Substitutions in a minibinder against a bacterial DUF6883 protein

The target is a bacterial protein containing a DUF6883 domain, and the sequence here may cover only that domain. The site combines a short helix, nearby strands and loops, and the end of the chain.

Target sequence: MYQNWNPSDPLPNAKEAEIDPRKFEEYSMKPDHPSNQGKWRGFVLLGYNVENPQSRKVAAEDVINQLRIGLESAPATQTRMSPHGIRFEVRVRIQGPNKVEGNLFTSWQIDRGRDIPKLITNWVEVYI

Starting binder, 85 residues: DDFEEFLRAFLKLDPSFIDAFLDLLAKVPDPEASEIFEQYENGELTPEEVMRRLKRRGLLKAERDESRRSFVFVFGGDPLRFPLR

A model of the two together, with the target as the first chain:
């Protein structure tokens, strides 16, 4: 158990969490990324444009803004320890430009010797 | 019938979502489906008719996953999961 964190508390140091926008722009929102496994489709269903780098930058900025707000209150789940640090998962509700809502899944790691979580991966599942 | 439940829920969604969904499916390279999507793009089929024709040809599957309170939808590749509200 990470010190000073209780199950279902928000992500430790959530306000200072490191979010590399390339995790969206160049990975989860990028249709032709070899490891994407179709993750981009959820963002399209929310009405985001992912066709080119500029549109992905705009989409990522919007999703990240919502993620930052949601991280402050959404419960986190510690999933496992690794040799590199402690892993957490957080699910944040987001709304796309078309007013459709989805559940943004995010995975985080606090590296060994640090206390700031960094984003590892993300994807969104649209509510039906 | 899981497909009928999925289809009913799907057709109640915002038209922009429905259009985006069908546009995504149309990008899957499938010769058996291409005629159906051409007819849709020409205004000859409704979204319901597209989905029913794809189902009838055995090209799509929609199944309820009770353990995760969601539907899992498959057409031409990786599954899509839709959590229930």
């Amino acid at each position: 158990m990470y010190q000073n964190w209780n199950p279902s508390d928000p992500l430790p140091n959530a306000k200072e969490a490191e979010i590399d926008p390339r995790k969206f722009e160049e990975y989860s929102m990028k249709p032709d990324h070899p490891s994407n496994q179709g993750k981009w489709r959820g963002f399209v269903l929310l009405g985001y444009n992912v066709e080119n780098p500029q549109s992905r930058k705009v989409a990522a900025e919007d999703v990240i803004n919502q993620l930052r707000i949601g991280l402050e209150s959404a419960p986190a789940t510690q999933t496992r320890m690794s040799p590199h640090g402690i892993r957490f998962e957080v699910r944040v509700r987001i709304q796309g430009p078309n007013k459709v809502e989805g559940n943004l899944f995010t995975s985080w790691q606090i590296d060994r010797g640090r206390d700031i979580p960094k984003l590892i991966t993300n994807w969104v599942e649209v509510y039906i | 019938d899981d497909f009928e439940e999925f289809l009913r829920a799907f057709l109640k969604l915002d038209p922009s979502f429905i259009d985006a969904f069908l546009d995504l499916l149309a990008k899957v390279p499938d010769p058996e489906a291409s005629e159906i999507f051409e007819q849709y793009e020409n205004g000859e089929l409704t979204p319901e008719e597209v989905m029913r024709r794809l189902k009838r040809r055995g090209l799509l599957k929609a199944e309820r996953d009770e353990s995760r309170r969601s539907f899992v939808f498959v057409f031409g590749g990786d599954p899509l999961r839709f959590p229930l509200r």

All structures and binding effects described here are computed, and none has been measured.

At the start, the binder's second helix lays F17, F21 and L24 against the target helix around L45. Its third strand runs from target Q37 and R41 to the stretch from E125 to I128. Substitutions always refer to the binder, and each variant is built on and compared with the best design so far.

The first variant, F17W+F21H, makes the modelled interaction much weaker. Both phenylalanines of the second helix rest on target L45, and F17 also reaches V100 and V126. The variant has no reliable placement on the target, so I can only infer that a larger ring or a more polar one suits this greasy patch poorly.

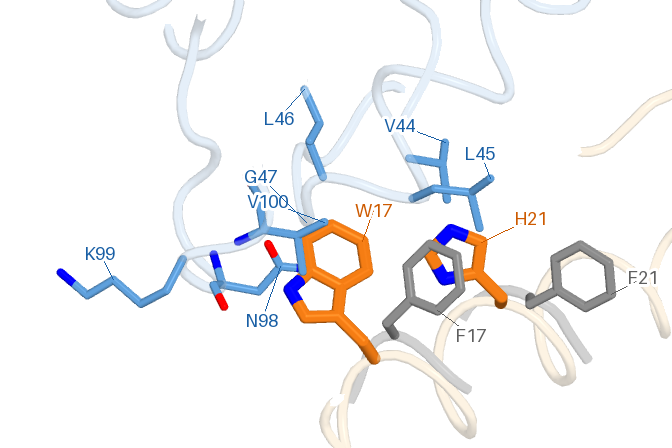
F17W+F21H overlaid on the earlier pose near target L45 and V100, with old side chains gray, new ones orange and target residues blue. The close-ups each come from a single predicted structure, whose polar contacts are dashed; some don't hold up in repeat predictions, and the text doesn't count them.

For S16T+R85L, the predicted effect is strongly negative. Binder S16 only grazes target N98, while R85, at the binder's tip, lies against Y127. Leucine keeps some hydrocarbon but drops the charge; without a dependable model of the complex, neither change can be singled out.

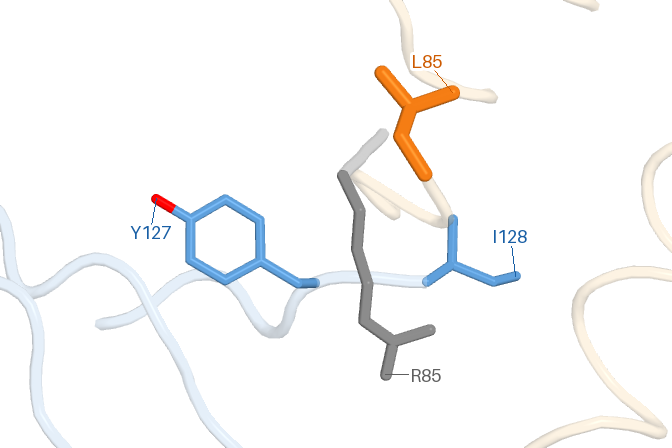
R85L overlaid on the earlier pose beside target Y127 and I128.

With A9Y+R85I, the modelled interaction weakens sharply. Binder A9, in the first helix, touches target I128, where a tyrosine would need far more room. The arginine beside target Y127 goes too, and no convincing pose emerges.

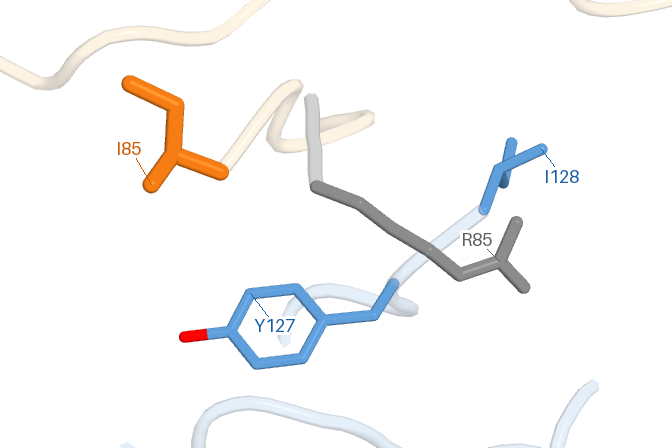
R85I beside target Y127 and I128.

D78N+R85V has a large negative predicted effect. Binder D78 sits against target Q37, with a backbone hydrogen bond to R41. Asparagine keeps its shape but removes a negative charge near that arginine. The pose becomes uncertain, and the loss of binder R85 could equally be responsible.

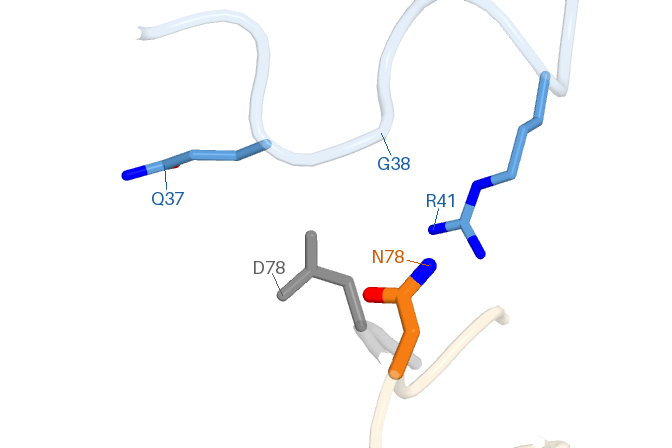
D78N overlaid on the earlier pose near target Q37, G38 and R41.

L24Q+D78E leaves the modelled interaction far weaker. Binder L24 nestles among target W40, R41, V44 and L45, a largely nonpolar setting that may resist an amide. Glutamate keeps the charge at 78 but extends it farther out. No trustworthy pose is available to separate the two.

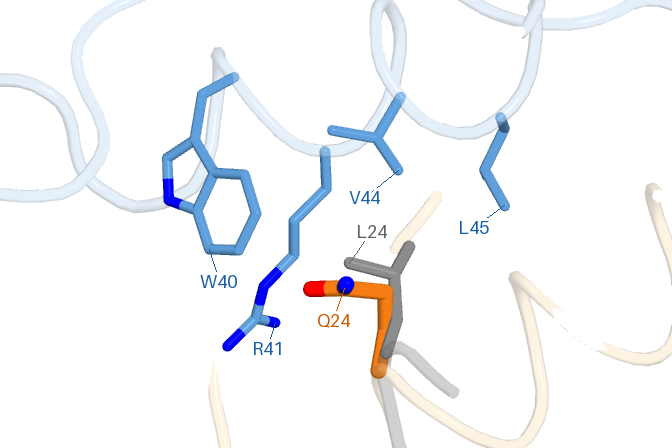
L24Q among target W40, R41, V44 and L45.

The predicted effect of L80F+F82A is heavily negative. On the binder's third strand, L80 leans on target R41, and F82 spans L45, V126 and I128. The variant cannot be placed with confidence. Removing the ring that links the target's helix to its terminal stretch is a plausible cause, though added bulk at 80 may contribute.

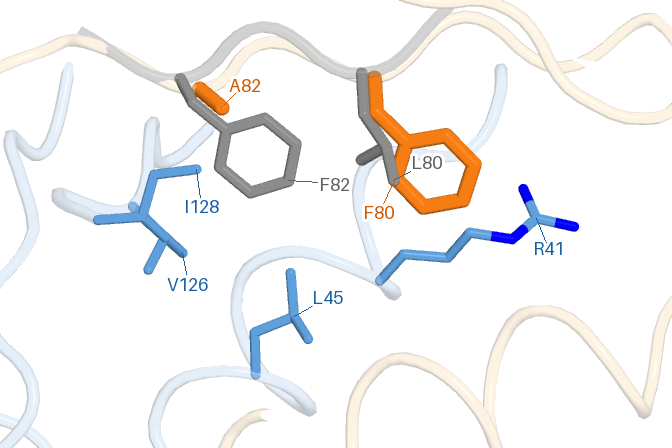
L80F+F82A near target R41, L45, V126 and I128.

L24V+L80Q also makes the modelled interaction much weaker. Both binder leucines lie against target R41; one becomes shorter and the other polar. Together they may leave too little nonpolar cover over the target helix, but there is no firm pose to check.

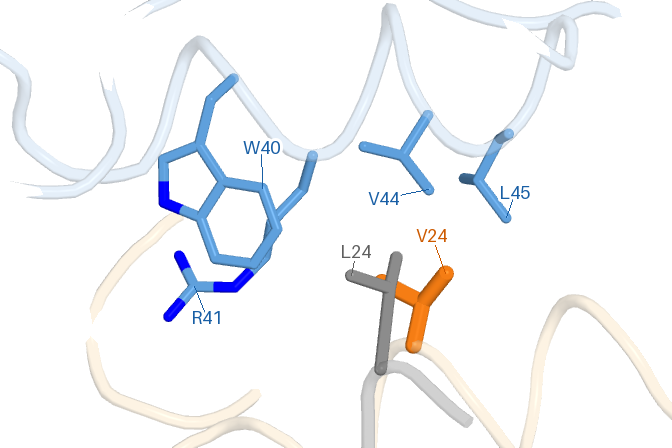
L24V among target W40, R41, V44 and L45.

For F17R+P79V, the predicted effect is strongly negative, again without a credible pose. Binder P79 offers only a backbone hydrogen bond to target R41. Arginine at 17 brings a charge to target L45, V100 and V126, which seems the likelier problem. The starting design remains the best so far.

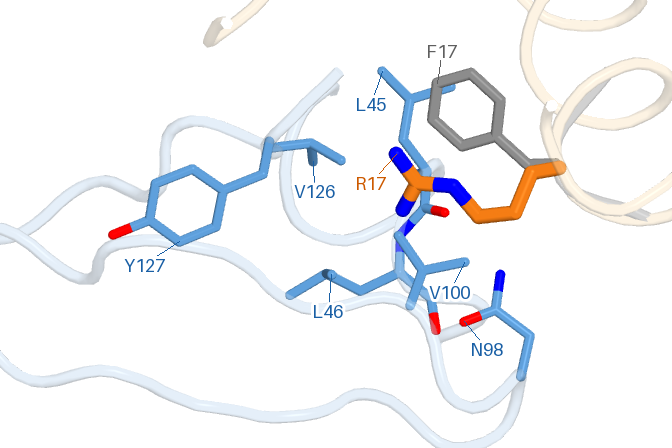
F17R overlaid on the earlier pose near target L45, V100 and V126.

With P79S+P83L, the modelled interaction gets stronger. Binder P83 lies along target E125, V126 and Y127 and pairs its backbone with I128. Leucine keeps that pairing, reaches N103 and adds a backbone hydrogen bond with V126. Proline has no backbone NH to donate, so replacing it plausibly lets the strands pair more fully.

Binder S79 only brushes target Q37 and G38, while neighbouring D78 trades its backbone bond to R41 for a salt bridge. Binder F6 and A9 leave target I128, and binder R68 comes near the like-charged R91. The credit cannot be divided, and both substitutions carry forward.

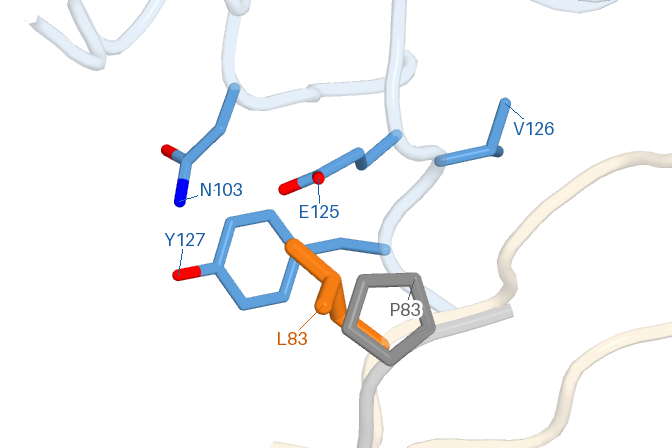
P83L beside target N103, E125, V126 and Y127.

L13A+R85I weakens the modelled interaction. Shortening binder L13, in a loop, removes its contact with target I128, although F6 and A9 return there. In the best design so far, R85 forms a salt bridge with target E101, despite lying near R93. Isoleucine keeps only the contact with Y127. Either loss could matter, and neither change is kept.

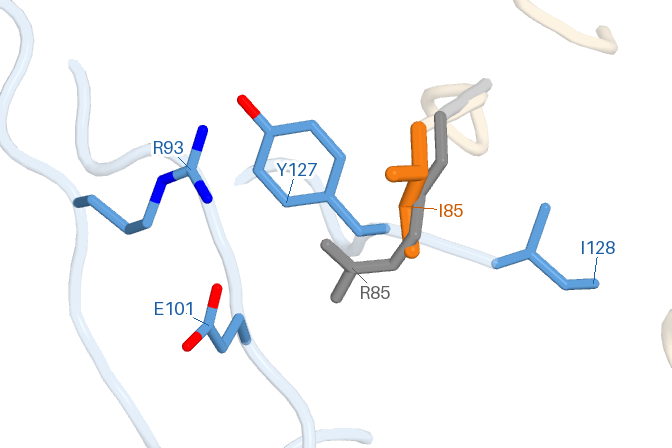
R85I near target R93, E101, Y127 and I128.

A20L+E41R has a positive predicted effect. In the second helix, binder A20 scarcely reaches target L45, whereas leucine settles against both V44 and L45, probably burying more nonpolar surface. Binder position 41, in the third helix and distinct from target R41, makes no lasting target contact with either side chain. The contacts point to the leucine, though an effect of the charge reversal is possible. This becomes the best design so far.

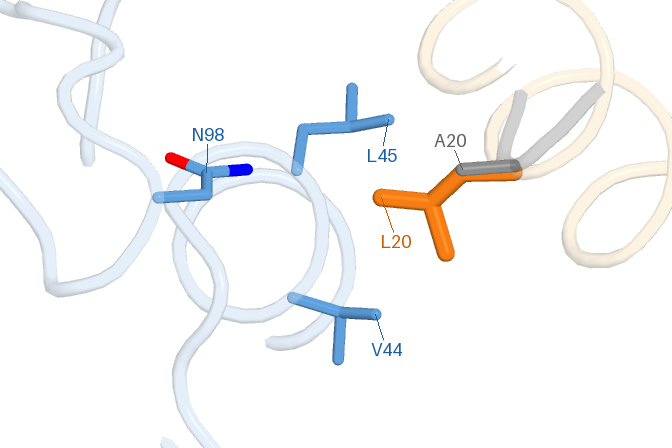
A20L beside target V44, L45 and N98.

With L20A+L83I, the modelled interaction becomes much weaker. Alanine at 20 gives up target V44 and again just grazes L45. Isoleucine at 83 keeps the leucine's partners and backbone bonds, and other backbone pairings even appear. That points toward the loss at 20, although isoleucine's branching may carry a cost of its own.

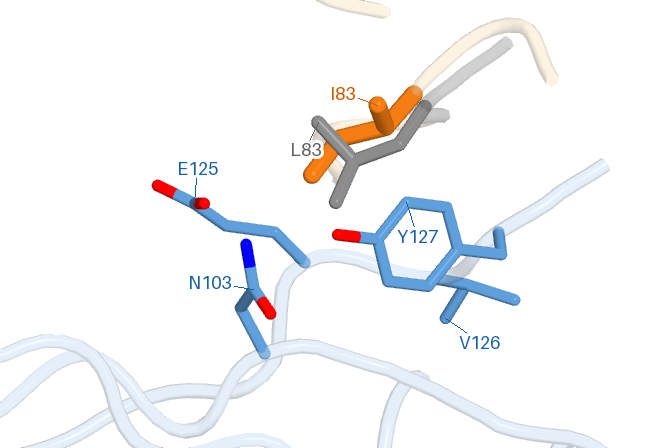
L83I beside target N103, E125, V126 and Y127.

The predicted effect of L24Y+D78Q is large and negative. Tyrosine keeps target W40 and R41 and hydrogen-bonds to the latter, but loses V44 and L45. Glutamine replaces the salt bridge to R41 with a neutral hydrogen bond, and binder R81 loses its backbone pairing with target V126. The new bonds apparently do not repay these losses.

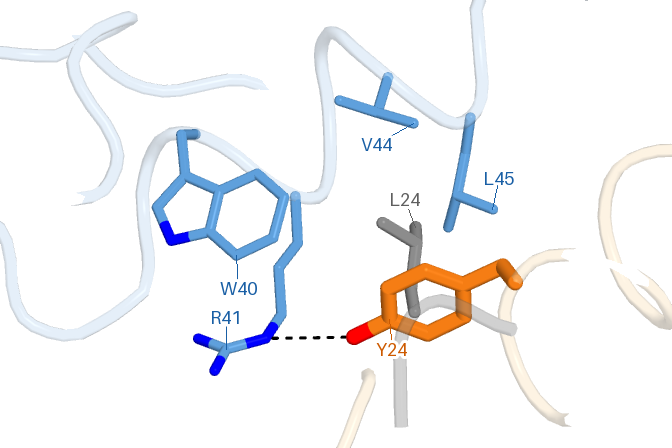
L24Y among target W40, R41, V44 and L45.

L83F+L84F makes the modelled interaction far weaker. Phenylalanine at 83 keeps the backbone pairing and its contacts with target E125 and Y127, but loses N103. At 84, in the binder's tail, both side chains touch target I128. The rings may fit poorly, but these modest changes do not explain so large a drop.

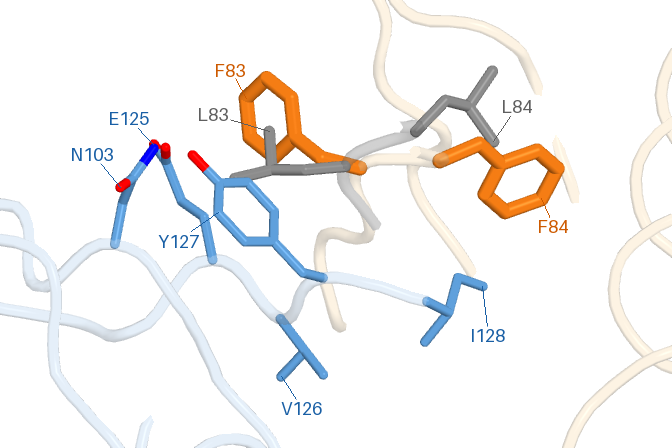
L83F+L84F along target N103 and E125 through I128.

For L24V+V28T, the predicted effect is positive. Valine at 24 lets go of target L45 but keeps W40, R41 and V44, and its backbone now hydrogen-bonds to R41. In the following loop, V28 hardly meets that arginine, while the similarly sized threonine has a hydroxyl and forms a hydrogen bond with it. Binder K27 also gains target W40, and F17 gains I128.

Both substitutions are kept. L24V fares badly earlier alongside L80Q, so its value may depend on the residues around it, including L20, which now covers target L45.

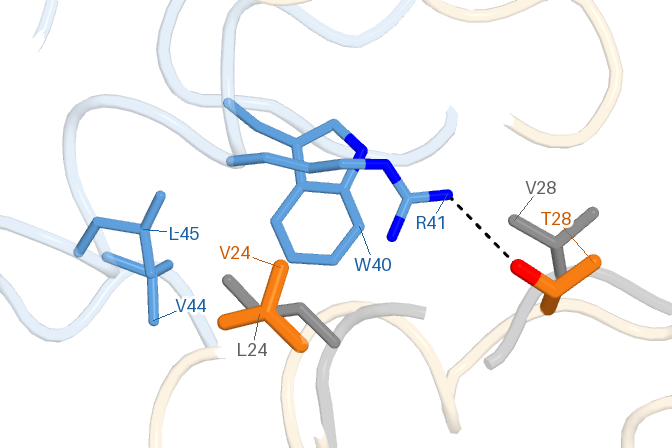
L24V+V28T near target W40, R41, V44 and L45.

V24D+R81D sharply weakens the modelled interaction. Aspartate at 24 forms a salt bridge with target R41 but abandons the nonpolar contacts with W40 and V44. At 81, the backbone pairing with target V126 survives, but a negative charge now sits beside E125. Binder L13 and F17 lose contacts too. Lost packing and repulsion probably outweigh the new ion pair.

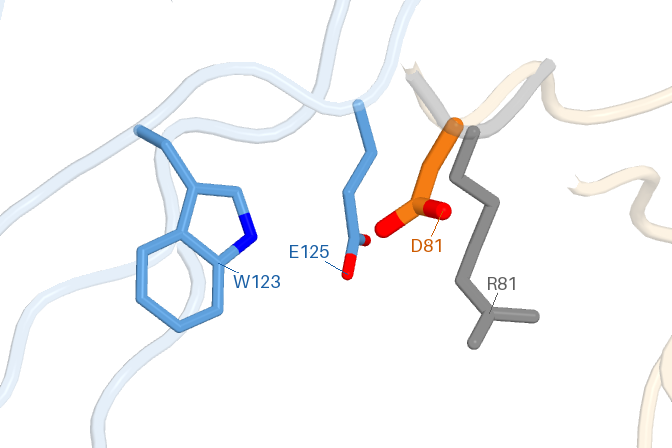
R81D beside target W123 and E125.

With K27A+S67G, the predicted effect is negative. The long side chain of binder K27, in the second helix, lies against target W40, which alanine hardly reaches. Loop position 67 has no persistent target contact before or after, though glycine could loosen the loop. The lost tryptophan contact is the more visible explanation, and the pair is dropped.

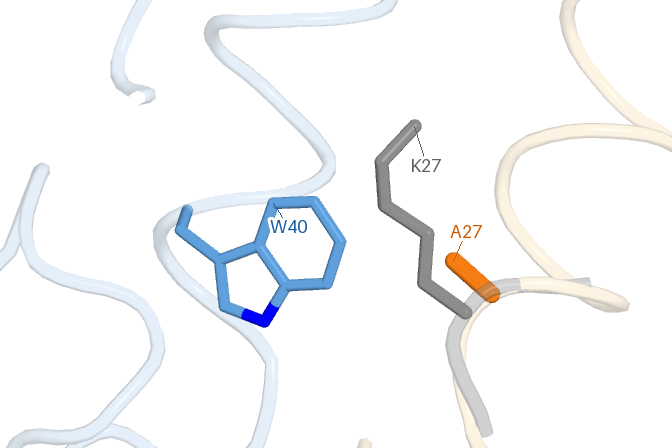
K27A beside target W40.

The best design overall carries A20L+L24V+V28T+E41R+P79S+P83L. Its modelled interaction is much stronger than the starting design's, and its interface is predicted with confidence.

Final sequence: DDFEEFLRAFLKLDPSFIDLFLDVLAKTPDPEASEIFEQYRNGELTPEEVMRRLKRRGLLKAERDESRRSFVFVFGGDSLRFLLR

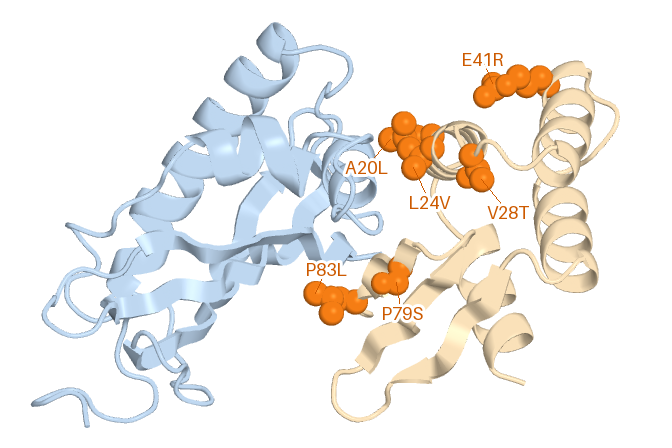
The final complex, with the target pale blue, the binder pale orange and side chains that differ from the start as orange spheres.

Since every variant changes a pair of residues, the preferences at single positions are inferences. The predictions favor nonpolar cover over target V44, L45, V100, V126 and I128, supplied by binder phenylalanines at 17, 21 and 82 and leucines at 13, 20 and 84. Around target W40 and R41, they favor a compact aliphatic residue at 24, the long lysine at 27 and leucine at 80, with threonine at 28 and aspartate at 78 meeting the arginine's polar end.

Along the target's terminal stretch, they favor a binder strand free to pair its backbone, with leucine at 83, and arginines at 81 and 85 near target E125 and E101. Serine at 79 ends up pairing its backbone with target Q37. The predictions argue against charged or polar side chains at 17 and 24, larger rings at 17, 24, 83 or 84, an acid facing target E125, and trimming 13, 20, 27 or 82 to alanine.